# Side-chain requirements of a minibinder against PqqD

The target is coenzyme PQQ synthesis protein D (PqqD) from Dermacoccaceae.

Target sequence: MADLVIGERVGWVCTDDTLYVAKLPDGPLMAMNETAAAIWGACQAGTSREGLIRDLAAHYDMPPSELAPEVDRFVVELLAVGILRER

Starting minibinder sequence: SDEIKEILRRLKALIRKLYGSFGLSLVVAFPLDEDDDDDDDEDRRRMKRNARRVFRYLLRAANGEDDDDEDEDFYFGVNYN

Folding the sequences together gives this model.
């Protein structure tokens, strides 16, 4: 069971409610909405995909099955660019 | 300094103008390719320029050049290896 954590050489800056995250030194830079920022914050401490989906489903009062495809797509994208990694 | 905060404010405003309050799905990605002069939309060109400024700020901080975070509502970090 793999945890999701922040990737190596990832920089971020947050002001007010907007989070910007960058894979260094080549990019990309990503601006994250509120939901994406919450996901990213959970990955700072480490989380499983299942735990992440469960927590978001509870927060938005949605069935986990409706959220899972969007969360999986987001996670796959961030893994591909190295902003997240599996541990 | 307040320079990075102003750049972030301008970038946020441009993202909102071009993508709306919620943006795309969860993120707006900015590939840092050099050939963005081909955009016909001045707002998109400005957005890309501000995104590159934010990126350079983060890169300088990762190299240990700017770790000065004096504002309580302004958080900065880098995950070093």
């Amino acid at each position: 069971m793999a945890d999701l954590v922040i990737g190596e050489r990832v920089g971020w800056v947050c002001t007010d409610d907007t989070l910007y995250v960058a894979k260094l030194p080549d990019g990309p830079l990503m601006a994250m909405n509120e939901t994406a920022a919450a996901i990213w914050g959970a990955c700072q401490a480490g989380t499983s995909r299942e735990g992440l989906i469960r927590d978001l489903a509870a927060h938005y009062d949605m069935p986990p099955s409706e959220l899972a495809p969007e969360v999986d797509r987001f996670v796959v994208e961030l893994l591909a660019v190295g902003i997240l990694r599996e541990r | 300094s307040d320079e990075i905060k102003e750049i972030l404010r301008r970038l946020k405003a441009l993202i909102r103008k071009l993508y709306g309050s919620f943006g795309l799905s969860l993120v707006v990605a900015f590939p840092l390719d050099e050939d963005d002069d081909d955009d016909d939309d001045e707002d998109r060109r400005r957005m890309k320029r501000n995104a590159r400024r934010v990126f350079r700020y983060l890169l300088r901080a990762a190299n240990g050049e700017d770790d000065d975070d004096e504002d309580e509502d302004f958080y900065f970090g880098v995950n070093y290896n």

All structures and binding outcomes described here are computational predictions, not measurements.

## The helices and the first strand

The first step applies L8M+K12R+G23N+F55Y to the starting binder, and the result outperforms it in silico. In helix 2, Y55 keeps much of the phenylalanine's packing and adds hydrogen bonds to the backbone of target K23, P25, D26 and G27, a stretch whose peptide groups plausibly suit a hydroxyl. In helix 1, M8 gains contact with target C14 and a backbone hydrogen bond to Y20, while R12 keeps the salt bridge to target D17 and reaches T18. Loop residue N23 gains a backbone hydrogen bond to target N33. The contributions cannot be separated here, and all four mutations enter the baseline, the best design so far.

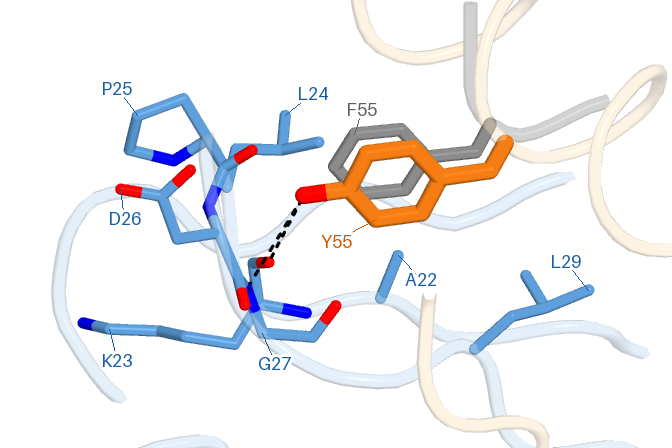
F55Y beside target A22 to G27 and L29, with the old side chain in gray, the new one in orange and target residues in blue. The close-ups each come from a single predicted structure, whose polar contacts are dashed; only those that persist from model to model count as bonds in the text.

With F30W+L59W, the design is far less likely to bind, by the model, and the baseline stands. F30 in strand 1 pairs with the backbone of target L29 and rests against that residue, while L59 in helix 2 covers target L24 and P25. The variant has no reliable bound structure. One or both tryptophans may be too bulky for these sites.

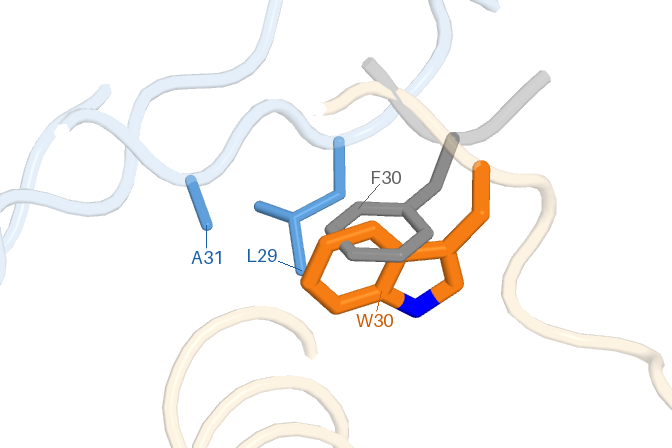
F30W with target L29 and A31.

V27K+A51V is expected to reduce affinity sharply and is discarded. In strand 1, V27 lies against target M32 and F74; lysine loses that packing and shows only a backbone pairing with target A31. Position 51 in helix 2 trades a marginal contact with target L29 for packing against Y20. The binder shifts, and its M8 leaves target V13, C14 and T15. A charge on a hydrophobic patch is a plausible cause, although crowding by V51 could contribute.

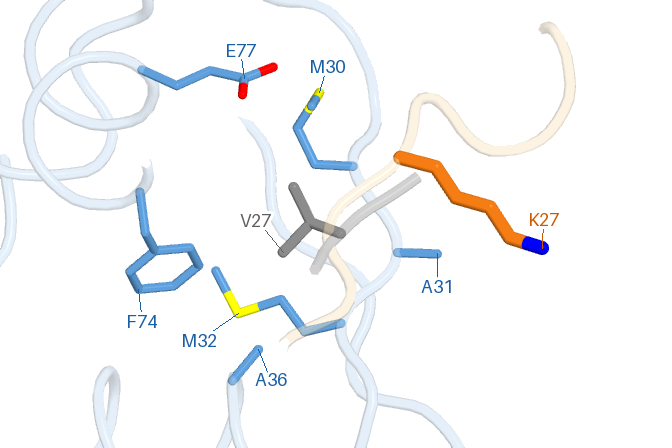
V27K among target M30, A31, M32, A36, F74 and E77.

The next step, R9N+F22N+L59W+G77M, underperforms severely in silico and is not kept. In the baseline, R9 in helix 1 has no stable partner, loop residue F22 touches target N33, L59 meets target L24 and P25, and G77 in strand 2 pairs with the backbone of target W12. The variant cannot be placed with confidence. Added bulk at 59 or 77 is a reasonable suspect, but neither mutation is isolated.

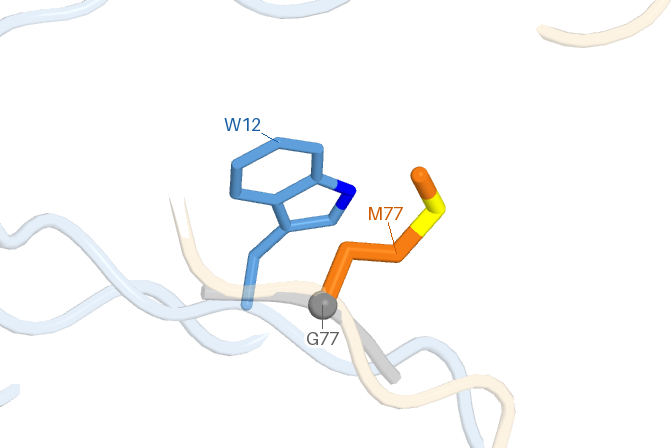
G77M next to target W12.

A29K+L58K leaves the binder much less likely to bind, by the model, so the baseline is retained. A29 in strand 1 sits against target M30, and L58 in helix 2 against target G11, W12 and V13. No dependable complex emerges with the lysines. Both sites are largely nonpolar, and burying a charge at either would probably cost hydration without providing a salt bridge.

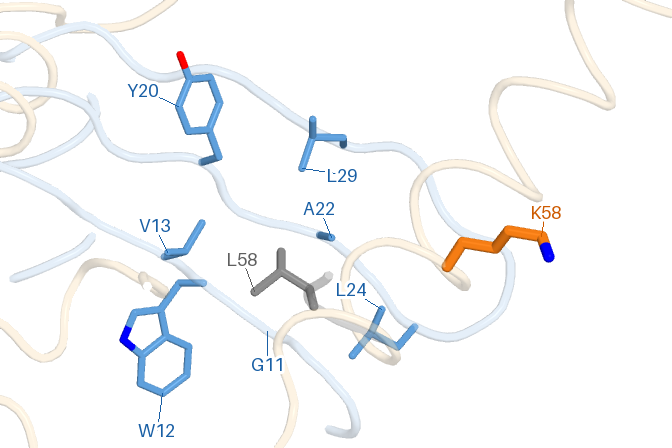
L58K, overlaid on the baseline pose, with target G11, W12, V13, Y20, A22, L24 and L29.

## Helix 1, the loops and the second strand

A large loss of affinity is expected from K5Y+M8D+L26S+D73E, which is set aside. Position 5 in helix 1 has no lasting contact in either form, but D8 gives up the methionine's hold on target V13, C14, T15 and Y20. In the loops, S26 hydrogen-bonds to target N33, which leucine only grazes in this baseline, and E73 loses a backbone hydrogen bond to target T15. The binder moves, and its L11 and R12 release target Y20. This suggests that helix 1 needs a hydrophobic anchor, though the other mutations may share responsibility.

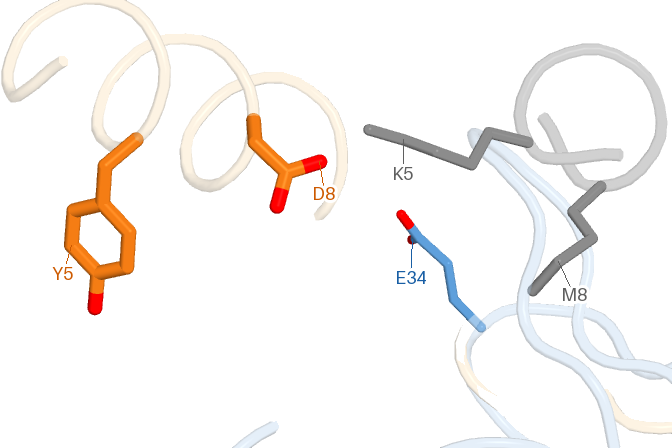
M8D+K5Y near target E34, with the earlier binder superposed on the new pose.

Y75D, in strand 2, performs about as well as the baseline in silico and is not adopted. The tyrosine lies against target W12 and C14 and pairs with the C14 backbone, whereas aspartate makes no persistent contact. Elsewhere, some contacts disappear and others form, including binder L58 with target A22 and binder V78 with target V13. These adjustments may offset the loss, and the ring appears dispensable in this background.

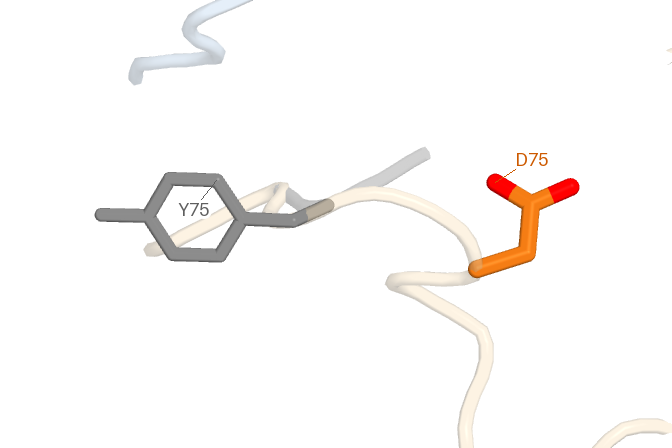
Y75D, with the earlier binder superposed on the new pose and no target residue near enough to draw.

R12L+L59Y underperforms by a wide margin in silico and is dropped. L12 still touches target T18 but loses the arginine's salt bridge to D17 and backbone hydrogen bond to Y20. Y59 meets the same target residues as leucine, L24 and P25. The missing polar contacts of helix 1 offer the more visible explanation, although a poorly fitting ring at 59 cannot be excluded.

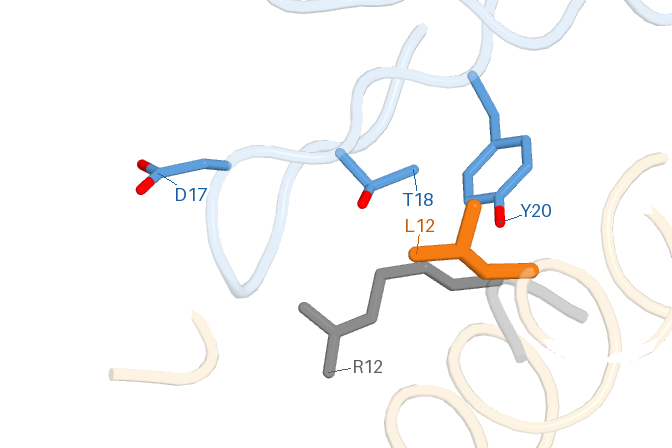
R12L with target D17, T18 and Y20.

By the model, D73P+V78E makes binding far less likely, and the baseline is unchanged. Loop residue D73 forms a backbone hydrogen bond to target T15 while sitting near the like charge of target D16, and V78 in strand 2 skims target V10, G11, W12 and L24. The variant finds no convincing placement. Any relief of repulsion may be outweighed by proline's constrained backbone or by a new charge beside nonpolar residues.

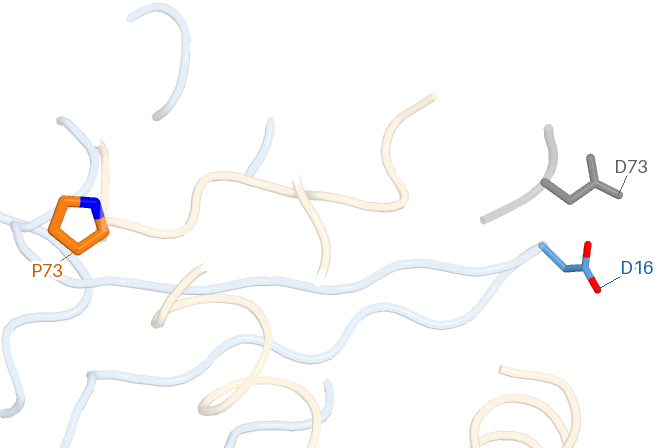
D73P, overlaid on the baseline pose, near target D16.

## Helix 2 and the strand pairings

Y57F is expected to enhance affinity and joins the baseline. At this helix 2 position, tyrosine only brushes target V13, whereas phenylalanine packs against it. Removing the hydroxyl probably lets the ring settle on the nonpolar valine without burying a polar group. Binder N81 loses its packing against target E8, so that contact seems unnecessary.

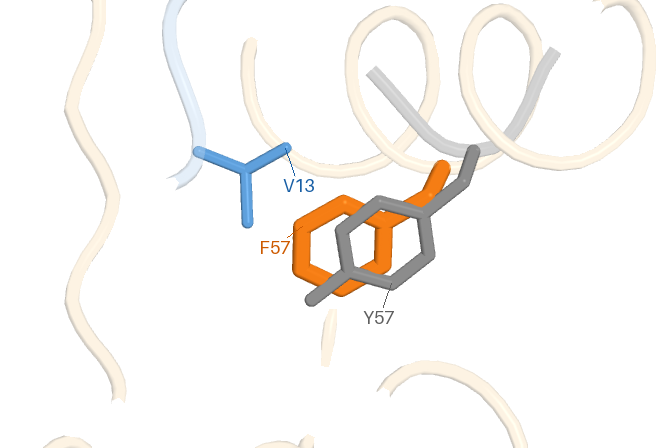
Y57F beside target V13.

The combination A29H+G77E+V78I+N81A greatly underperforms the new baseline in silico and is not retained. H29 reaches target P28 as well as M30, and E77 adds packing to its backbone pairing with target W12. Positions 78 and 81 remain peripheral. Meanwhile, binder L26 loses target T35 and F74, and binder M8 loses target C14. Larger side chains on the strands may gain local contacts at the expense of the wider fit.

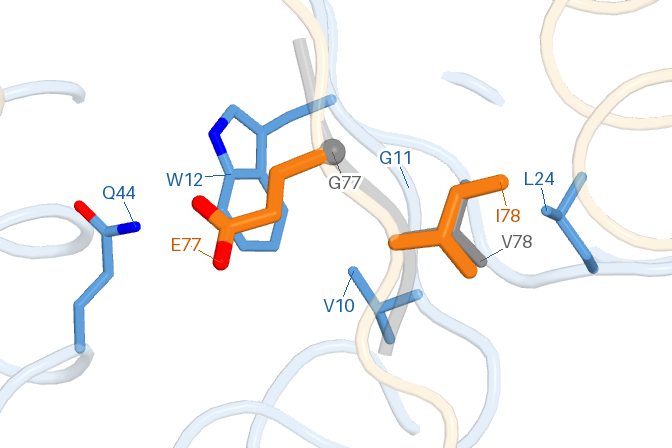
G77E+V78I with target V10, G11, W12, L24 and Q44.

G77S alone makes the design less likely to bind, by the model, so glycine stays. Serine preserves the backbone pairing with target W12 and also rests against that residue. Binder D73 loses its hydrogen bond to target T15, although binder R16 gains a salt bridge to target D17. The contacts give no clear verdict, but a penalty for so small a side chain suggests that the strand needs glycine's compactness or backbone freedom.

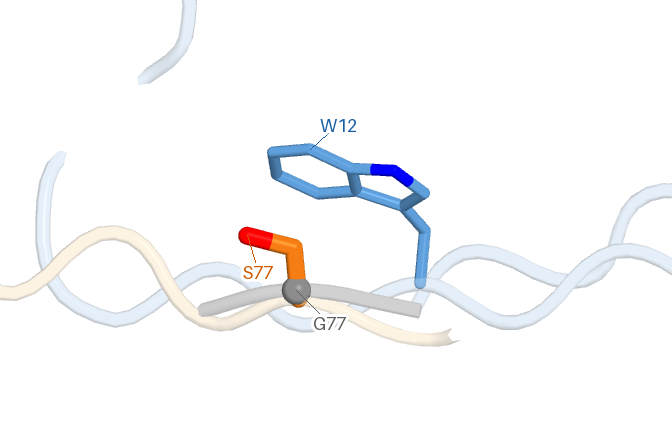
G77S next to target W12.

Expected affinity is essentially unchanged by A29V, and the baseline keeps alanine. Valine maintains the strand 1 contact with target M30 and extends to P28, so there appears to be room for a slightly larger nonpolar group. The salt bridge between binder R12 and target D17 disappears without a net penalty, which cautions against blaming the R12L+L59Y result on that bridge alone.

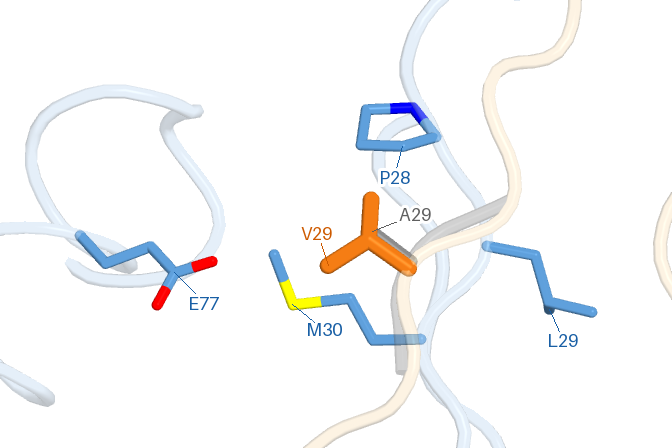
A29V with target P28, L29, M30 and E77.

L58V+L59R+A62M+G77L is expected to reduce affinity greatly and is left behind. In the baseline, L58 and L59 cover target G11 to V13, L24 and P25, A62 lies at the edge of target L24, and G77 pairs with target W12. No trustworthy complex is predicted for the variant. Shortening one leucine and charging the other could spoil the hydrophobic face of helix 2, while L77 adds bulk where even serine is disfavored.

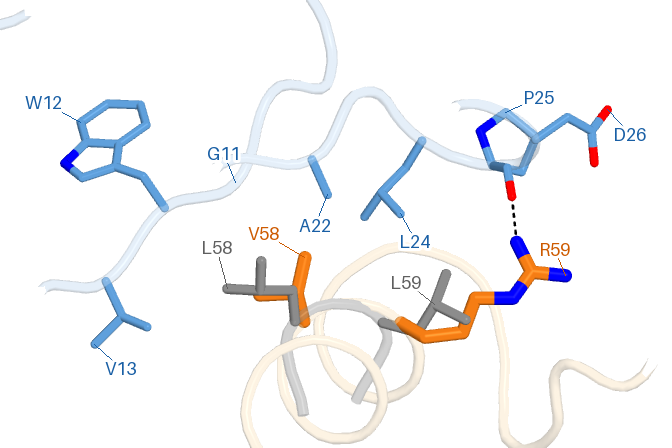
L58V+L59R with target G11, W12, V13, A22, L24, P25 and D26.

In silico, the reversion Y55F underperforms heavily, and tyrosine is kept. Phenylalanine still lies against target A22, L24 to G27 and L29, but the hydrogen bonds to the target backbone vanish. The binder also shifts, pulling its M8 away from target V13, C14 and T15. Because only a hydroxyl is removed, this step isolates its value in the current background, where it probably holds the binder in register.

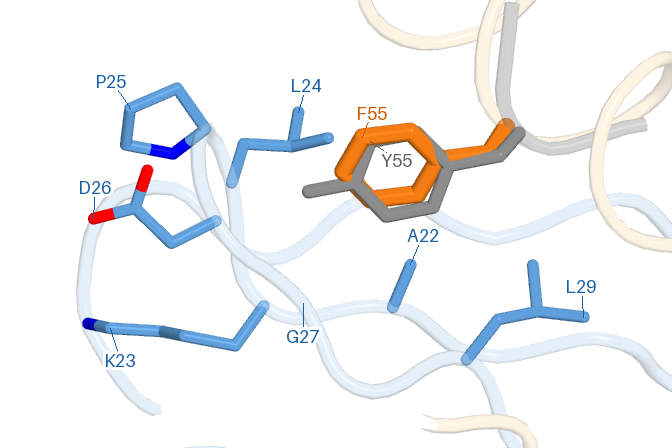
Y55F beside target A22 to G27 and L29.

## Helix 2 and the approach to strand 2

The design carrying V54I+F74V is more likely to bind, by the model, and becomes the baseline. In helix 2, I54 touches target Y20 and L29 as valine does, perhaps filling the space more fully. In the binder's loop, F74 packs against target V13, whereas V74 only skirts V13 to T15. Binder D73 loses both its hydrogen bond to target T15 and its unfavorable proximity to target D16, and binder Y55 gains packing against target G27. Either mutation, or both, could account for the gain.

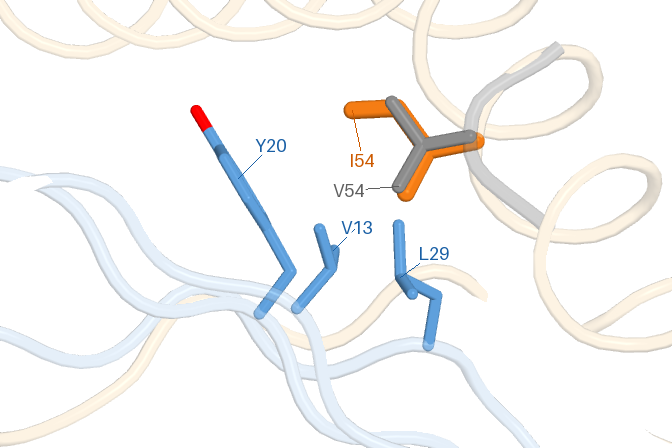
V54I with target V13, Y20 and L29.

Reduced affinity is expected for D67E+Y75D, which is not carried forward. Binder loop position 67 has no regular partner before or after, and D75 keeps the tyrosine's packing against target W12 and backbone pairing with C14. These contacts do not explain the decline. Since Y75D alone is neutral in an earlier baseline, the cause could be D67E or the changed surroundings.

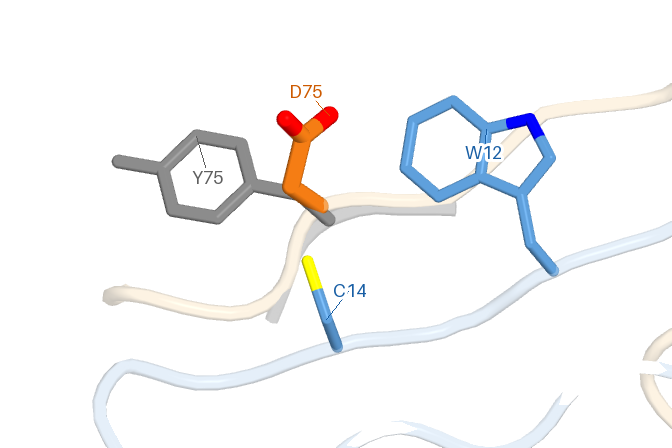
Y75D with target W12 and C14.

V74Y underperforms in silico, so valine remains. Both side chains make only glancing contact with target V13, C14 and T15. Binder Y75 regains packing against target C14, but binder Y55 loses its packing against target G27 and L29. The larger ring may disturb the seating of helix 2 while adding little of its own.

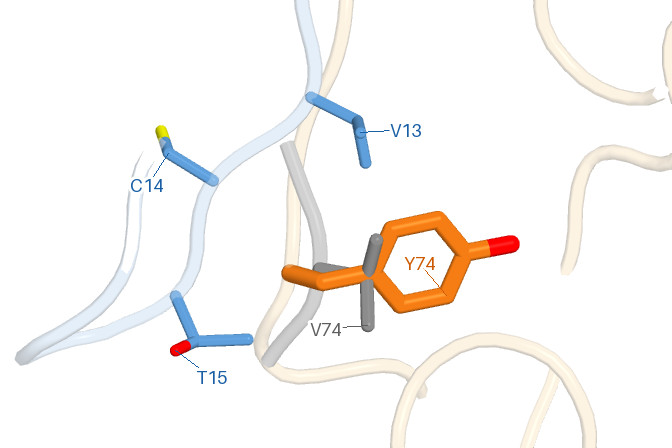
V74Y with target V13, C14 and T15.

## The interface as a whole

The best design carries L8M+K12R+G23N+V54I+F55Y+Y57F+F74V. It far outperforms the starting binder in silico, and its interface is predicted with confidence.

Final sequence: SDEIKEIMRRLRALIRKLYGSFNLSLVVAFPLDEDDDDDDDEDRRRMKRNARRIYRFLLRAANGEDDDDEDEDVYFGVNYN

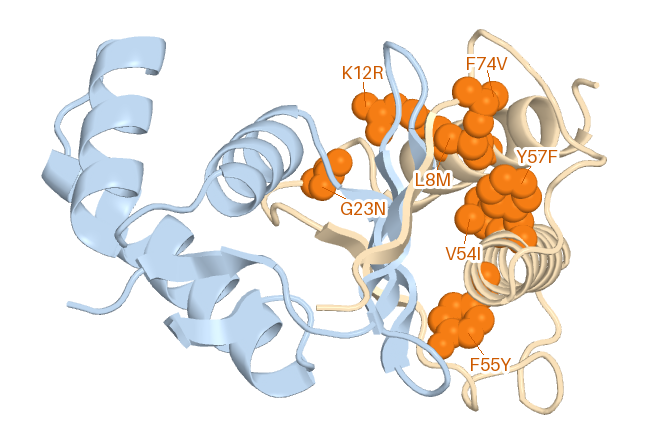
The final complex, with the target in pale blue, the binder in pale orange and side chains that differ from the start as orange spheres.

The predictions favor a binder that pairs its backbone with two target strands. Binder L26, V28 and F30 run along target N33, A31 and L29, while binder Y75, G77 and N79 follow target C14, W12, V10 and R9. Along these segments, the preferred side chains are nonpolar at 27, facing target M30, M32 and F74, and small and nonpolar at 29. Glycine is favored at 77, and valine is preferred to tyrosine at binder position 74.

On the helices, the clearest predicted requirement is tyrosine at 55, whose hydroxyl engages the target backbone around P25 to G27. Phenylalanine at 57 suits target V13. Aliphatic I54, L58 and L59 cover the nonpolar surface around target V13, Y20, L24 and L29, and M8, L11 and R12 hold helix 1 against target Y20, although none of these residues is tested alone.

The predictions argue against removing the hydroxyl at 55 or adding a side chain at 77. Less directly, because the evidence comes from combined mutations, they disfavor charges at binder positions 8, 27, 29, 58 and 78, and larger aromatic residues at 30 and 59.